The target is a ribosomal RNA methyltransferase FtsJ domain protein from Klosneuvirinae, possibly just one domain of it: MKIIIRPTKFHDITQMMEVNENSLPENYNREFWSQKFHEGKTHSFVAIGLGKVIGYIFCDDQSIISFAIDEMYRGKGIGKQLIHHCLNTYKSPVRLHVRVNNFTALKLYRSLGFTEAETLKDYYVEPVEDAYLMEWKPAGVRYLEHHKMNIK

The starting design is a 67-residue minibinder: MKSLKELIKEARSIFDKLKKAGPISQQAQDIYSRATGSTTEKAAEKRLKAFLKQYFKDNPELEGLLN

The predicted pose of the binder on its target:
Amino acid sequence: MKIIIRPTKFHDITQMMEVNENSLPENYNREFWSQKFHEGKTHSFVAIGLGKVIGYIFCDDQSIISFAIDEMYRGKGIGKQLIHHCLNTYKSPVRLHVRVNNFTALKLYRSLGFTEAETLKDYYVEPVEDAYLMEWKPAGVRYLEHHKMNIK
Amino acid sequence: MKSLKELIKEARSIFDKLKKAGPISQQAQDIYSRATGSTTEKAAEKRLKAFLKQYFKDNPELEGLLN
């Protein structure tokens, strides 16, 4: 089966919401999806399989808002492809929130160079859980910061 | 208690008041946006509380403004 990764289009919102509602406890109304689509479409991508959205990474100009893969398509590297496309569009730091016990997501984010910036007590509901606020910096930003520290 | 619609309306009113009183950090803005996008009363209430906590962490001199 061939998987296509492409930027989001406005007509993808309904199918992204379906994947979200079937995959994550953190759901958002259509007004939110529509508003954030207009703010962040240059950073957001969908995975298409069998003519439909099977995964998405949904972003605004500074953060990854929501990121989900259809259960039947997990474990095939689709998530890694999505976040790789997403991160390549950012020229400044990107942030996300993640449940502290989501070890699969944490492993992926750490492998891409995300670091924990803060722990937010009881950030999530249903169930209640802490979040890590994680940050990713483009390679050029990290390089300049390291050289500033090393060059007095 | 409060319906989802009432909670989101309250969130917008509080945001407008706090924006006039002091700066809204990017972190606080992100939490507020999620509050207005909530699909349940429990999520909306939790996110609004988290927004307020972040705002007053960012603007400690304004602690008590809503009391």
């Amino acid at each position: 089966m061939k998987i296509i990764i492409r930027p989001t289009k406005f007509h993808d919102i309904t199918q992204m919401m379906e994947v979200n509602e079937n995959s994550l406890p953190e759901n958002y109304n259509r007004e939110f999806w529509s508003q954030k689509f207009h703010e962040g479409k240059t950073h957001s991508f969908v995975a298409i399989g069998l003519g439909k959205v099977i995964g998405y990474i949904f972003c605004d100009d500074q953060s990854i808002i929501s990121f989900a893969i259809d259960e039947m398509y997990r474990g095939k590297g689709i998530g890694k492809q999505l976040i790789h496309h997403c991160l390549n569009t950012y020229k400044s730091p990107v942030r996300l929130h993640v449940r502290v016990n989501n070890f699969t997501a944490l492993k992926l984010y750490r492998s891409l160079g995300f670091t924990e910036a803060e722990t937010l007590k009881d950030y999530y509901v249903e169930p209640v859980e802490d979040a890590y606020l994680m940050e990713w910096k483009p390679a050029g930003v990290r390089y300049l910061e390291h050289h500033k520290m090393n060059i007095k | 208690m409060k319906s989802l619609k009432e909670l989101i309306k309250e969130a917008r009113s509080i945001f407008d008041k706090l924006k006039k009183a002091g700066p809204i950090s990017q972190q606080a803005q992100d939490i507020y946006s999620r509050a207005t996008g909530s699909t349940t009363e429990k999520a909306a209430e939790k996110r609004l509380k988290a927004f307020l906590k972040q705002y007053f962490k960012d603007n400690p001199e304004l602690e008590g403004l809503l009391n």

The site spans target residues P25 to K36, the acidic loop at D60, and the loop from D122 to E126. Binder helix 2 makes backbone hydrogen bonds to target N29, helix 3 rests against the D122 loop, and helix 1 supplies a salt bridge from R12 to target E31. All structures and binding effects here, however plausible, are computed rather than measured.

Let's talk about Q27M. It is predicted to help binding. The helix 2 glutamine only grazes target L120 and L133, methionine makes no lasting contact, and binder K57 loses its salt bridge to target E118. The contacts don't explain the gain, but this mutant becomes the current lead.

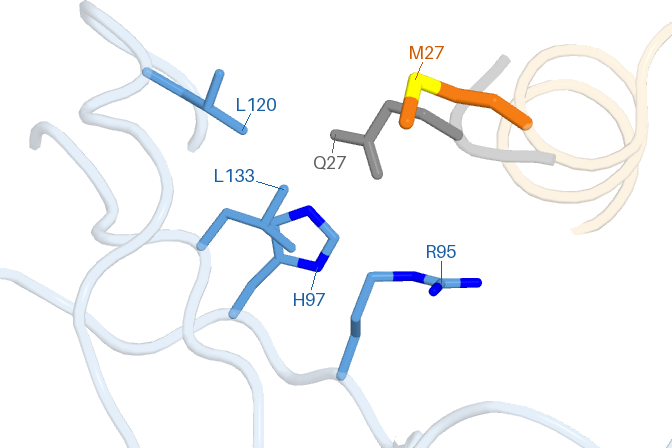
Q27M near target R95, H97, L120 and L133, with the old side chain gray, the new one orange and target residues blue. Throughout, dashed lines are the polar contacts of just the one model drawn; the description keeps to bonds found in a majority of the models.

In the T40R, K42I, A43V mutant, the predicted interaction is greatly weakened. No reliable binding arrangement emerges. Binder K42 had rested against target V125 and E126, with T40 and A43 brushing the same loop. Any of the three mutations could be responsible.

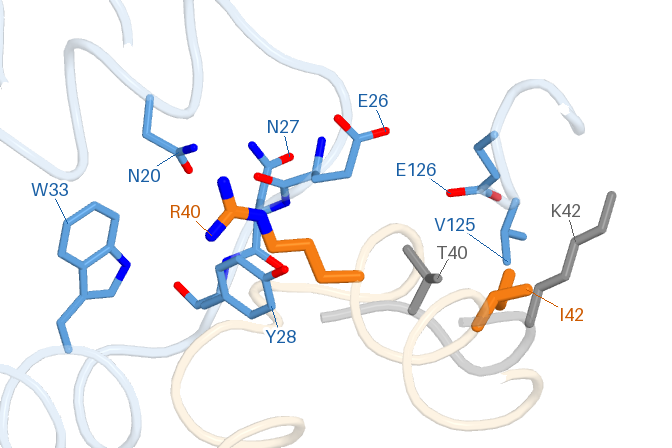
K42I and T40R overlaid on the lead's pose, near target E26, N27, Y28, V125 and E126.

Here is the call for A43Y: predicted binding is down. The ring sits more fully against target V125, but binder R34 trades its hydrogen bond with target Y28 for the backbone of I64 and I65, and binder T36 releases target N29. Fitting the ring may displace helix 2.

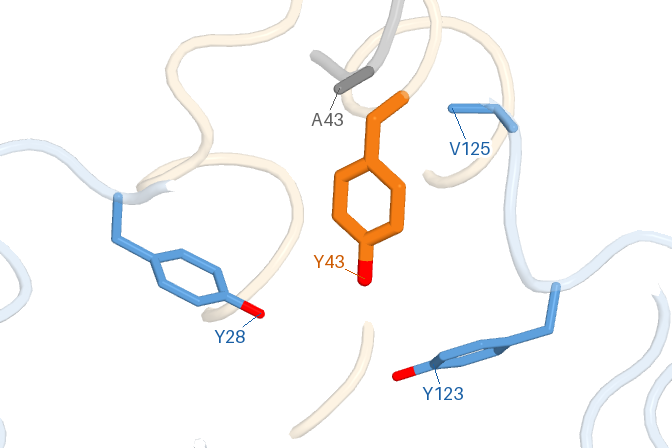
A43Y with target Y28, Y123 and V125.

Summary for K42S: a large predicted setback. The complex no longer has a dependable pose. Serine is probably too short to replace the lysine's contact with target V125 and E126.

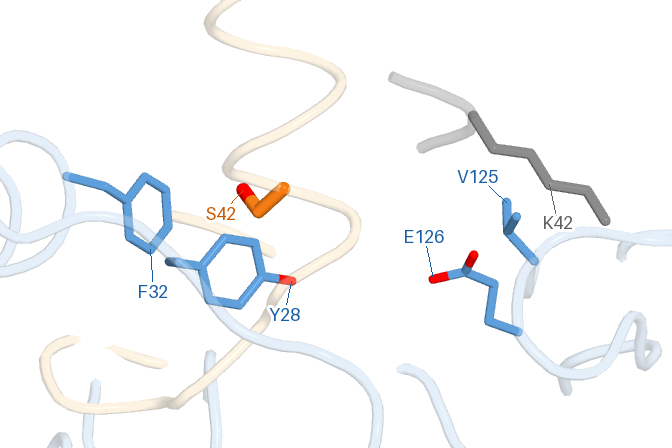
K42S overlaid on the lead's pose, with target Y28, F32, V125 and E126.

The predicted binding call for R34K with R47A is a large loss. The binder's placement becomes uncertain. Its R34 had hydrogen-bonded to target Y28 and lain against Y28 and F32, while R47 skimmed target E26 to Y28. Positive charge at 34 is not enough here, though the two mutations' effects cannot be separated.

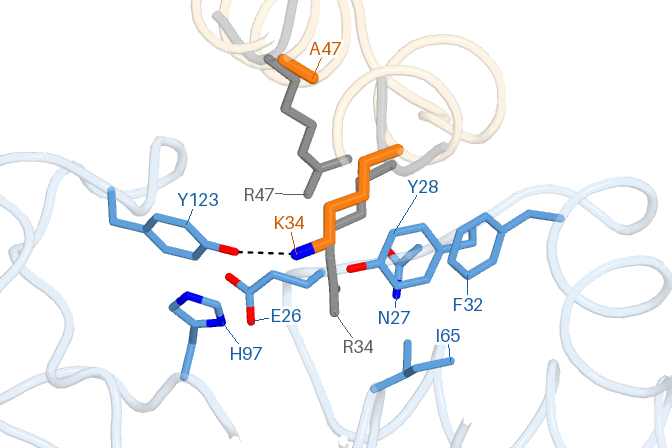
R34K and R47A among target E26, N27, Y28, F32 and Y123.

Now take S33D, A43Y and A50L together. They are predicted to help binding greatly. On helix 2, D33 turns a faint contact into a salt bridge with target K36 and a hydrogen bond to Q35. On helix 3, Y43 lies against target E26 and V125, hydrogen-bonding to E26 and the V125 backbone, while L50 reaches target Y123, which alanine did not. Since A43Y alone was unfavorable, its value may depend on its partners. All three enter the current lead.

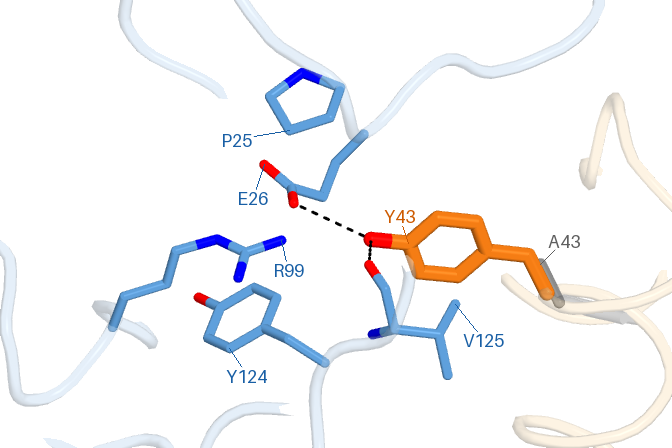
A43Y with target P25, E26, R99, Y124 and V125.

In the R47Q mutant, the modelled interaction is weakened. The helix 3 arginine lay against target Y28, whereas glutamine hydrogen-bonds to target Y123. Despite some new bonds nearby, binder T36 loses target N29 and binder Y43 loses target E26. Arginine may hold this region in a better fit.

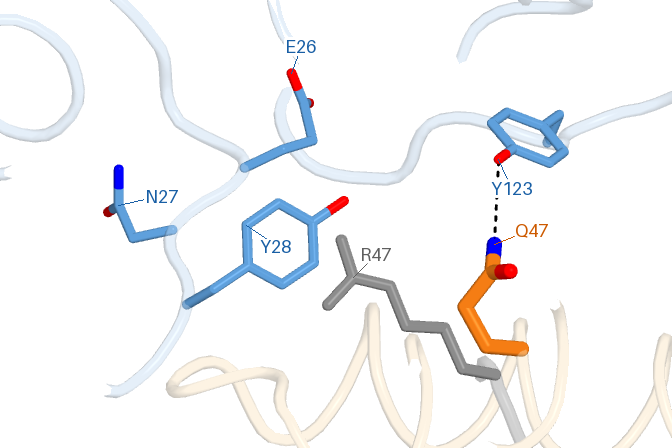
R47Q with target E26, N27, Y28 and Y123.

Here is the call for Q26R with K49E: predicted binding is up. Where glutamine just brushed target Q62, binder R26 hydrogen-bonds to it and forms salt bridges with D60 and D61, a natural match for an acidic loop. Position 49 has no stable target contact either way. Binder Y43 gains a bond to target R99, while binder D33 loses target Q35. Neither mutation can take sole credit, and both join the current lead.

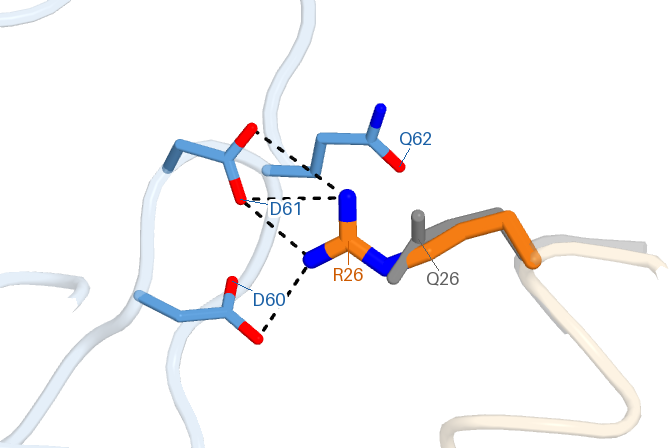
Q26R with target D60, D61 and Q62.

Summary for K42E: a roughly neutral change in predicted binding. Glutamate lies against target V125 and E126 despite sharing the latter's charge, and binder T40 gains a hydrogen bond to E126. Together with the serine result, this suggests that reach matters more than charge at 42. The lead keeps lysine.

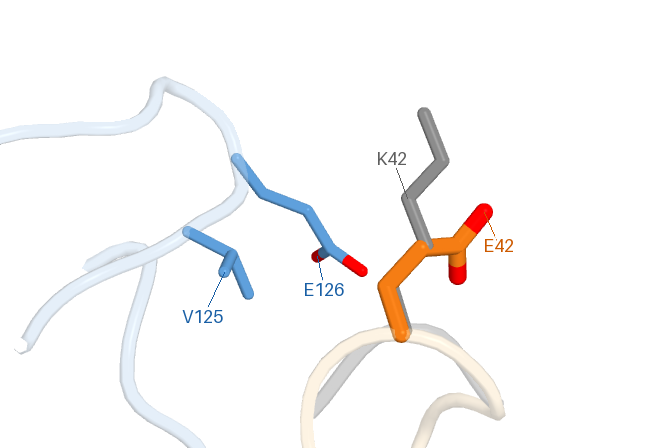
K42E with target V125 and E126.

The predicted binding call for D33G with K42R is a large loss. Binder R42 gains a salt bridge to target E126, but glycine gives up the one to target K36 and most contact with F32. Glycine also tends to destabilize helices, making D33G the likelier cause, though it is not tested alone.

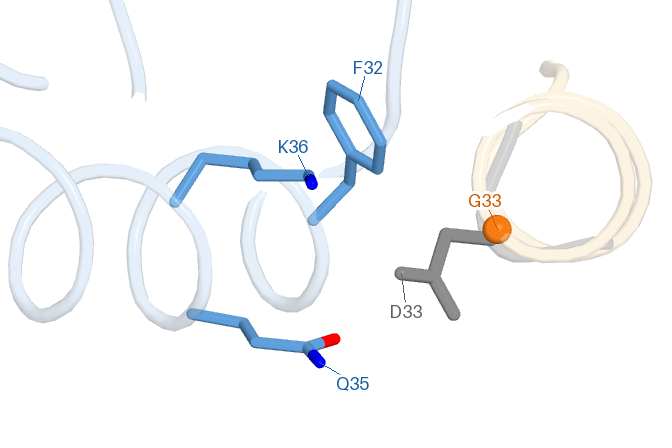
D33G with target F32, Q35 and K36.

Let's talk about T40I. It is expected to hurt binding. This loop residue shifts from glancing contact with target E126 to equally faint contact with P25 and N27. Other contacts rearrange, with binder K46 losing its bond to the target D122 backbone and binder R47 leaving target Y28. The larger, nonpolar side chain may unsettle the start of helix 3.

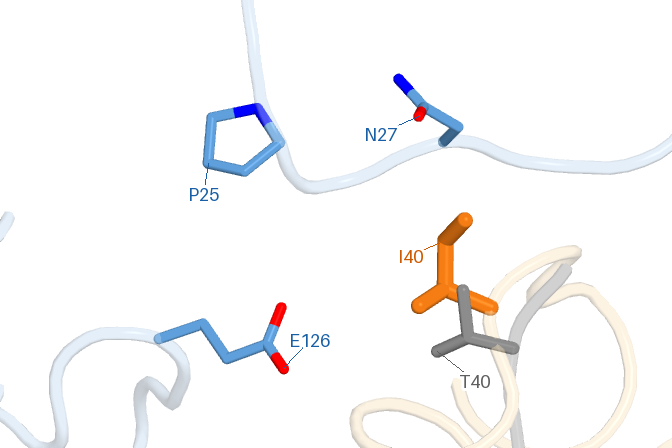
T40I with target P25, N27 and E126.

In the D30W mutant, the predicted interaction is much weaker. Binder D30 sits near the like charge of target D60, so replacing it looks attractive, and tryptophan does reach target S63 and H97. However, binder R26 loses its salt bridge to target D60. The bulky ring may crowd the site, though the contacts don't fully explain the drop.

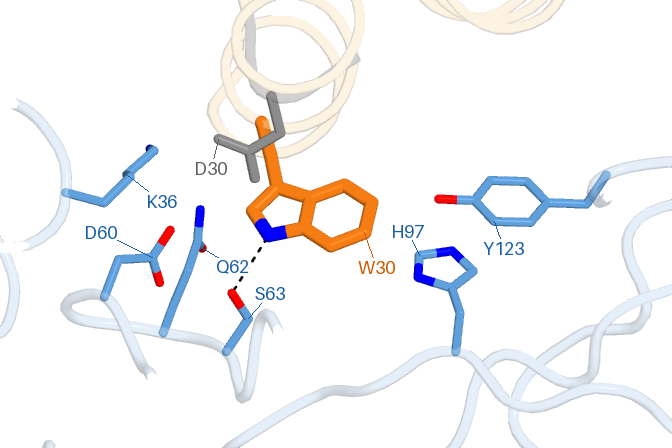
D30W among target K36, D60, Q62, S63, H97 and Y123.

Here is the call for R26M: predicted binding is essentially flat. Methionine stays against target Q62 but gives up the hydrogen bond and the salt bridges to D60 and D61, while binder K42 gains a bridge to target E126. Arginine's charge therefore seems dispensable, and contact with Q62 may suffice. The lead keeps R26.

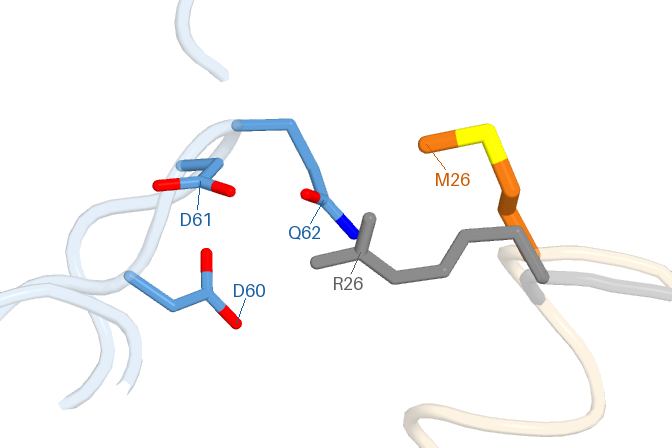
R26M with target D60, D61 and Q62.

Summary for G37L: a major predicted setback. No trustworthy pose remains. The glycine, at the end of helix 2, bonds backbone to backbone with target N29, and that close approach probably leaves no room for leucine.

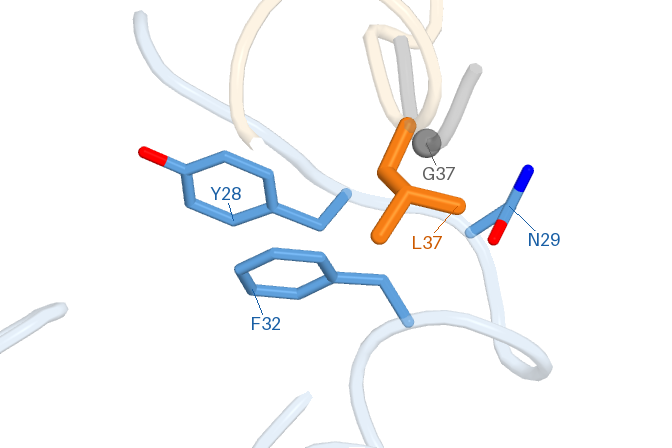
G37L with target Y28, N29 and F32.

The predicted binding call for R34Q with L50Y is little change. Binder Q34 loses the hydrogen bond to target Y28 but stays against Y28 and F32. Binder Y50 keeps target Y123 and adds L120 and the K121 backbone. Binder Y43 switches partners, and the R12 bridge to target E31 disappears. Gains and losses may cancel, and the lead stands.

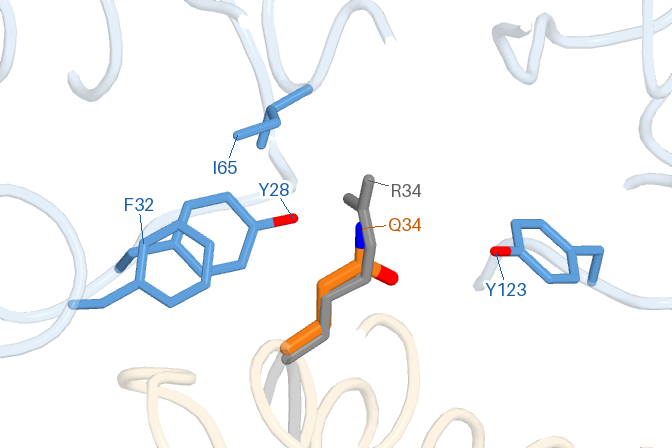
R34Q with target Y28, F32, I65 and Y123.

Consider R12H, Y43F and K46V together. They are predicted to hurt binding. Histidine loses the salt bridge to target E31. Phenylalanine, lacking a hydroxyl, stays against target V125 but makes no hydrogen bonds, and valine no longer reaches target D122. Binder R47 also leaves target Y28. The lost polar contacts plausibly matter, but the blame cannot be divided.

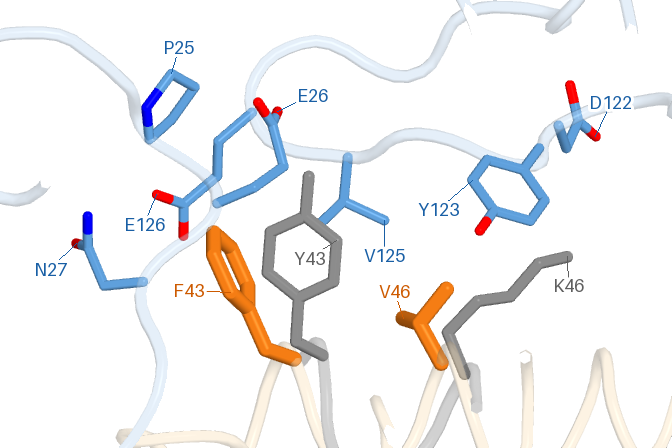
Y43F and K46V with target P25, E26, N27, D122, V125 and E126.

The best design carries Q26R, Q27M, S33D, A43Y, K49E and A50L. It has a confidently modelled interface and is predicted to bind far better than the start: MKSLKELIKEARSIFDKLKKAGPISRMAQDIYDRATGSTTEKYAEKRLELFLKQYFKDNPELEGLLN

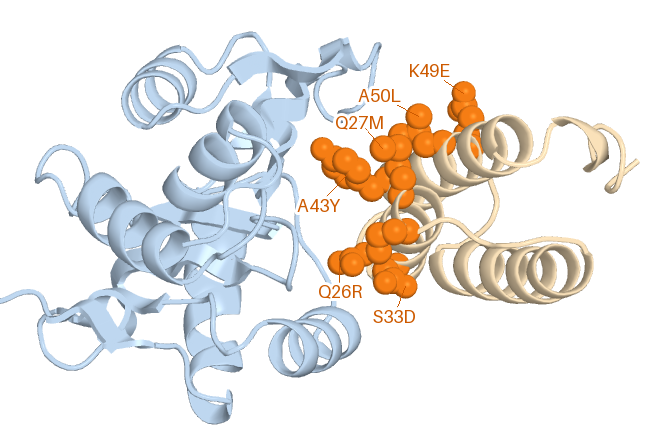
The final complex, with the target pale blue, the binder pale orange and the changed side chains as orange spheres.

The predictions favor a binder whose helix 2 backbone lies close to target N29, with glycine at 37 and T36 and T39 alongside. They favor aspartate at 33 facing target K36, and arginine, or possibly glutamine, at 34 against target Y28 and F32. At 26, either arginine or methionine serves against target Q62.

On helix 3, they favor a side chain with reach at 42 beside target E126, where lysine and glutamate both serve, and arginine at 47 against target Y28. Tyrosine at 43, bonding to target E26, R99 and V125, is favored in company with D33 and a large hydrophobic residue at 50 against target Y123. Binder R12 and K46 are tentatively worth keeping for target E31 and D122.

The predictions argue against bulk at 30, 37 and 40, serine at 42, glutamine at 47, and probably glycine at 33. New contacts here often come with losses elsewhere, so each is best judged across the whole interface.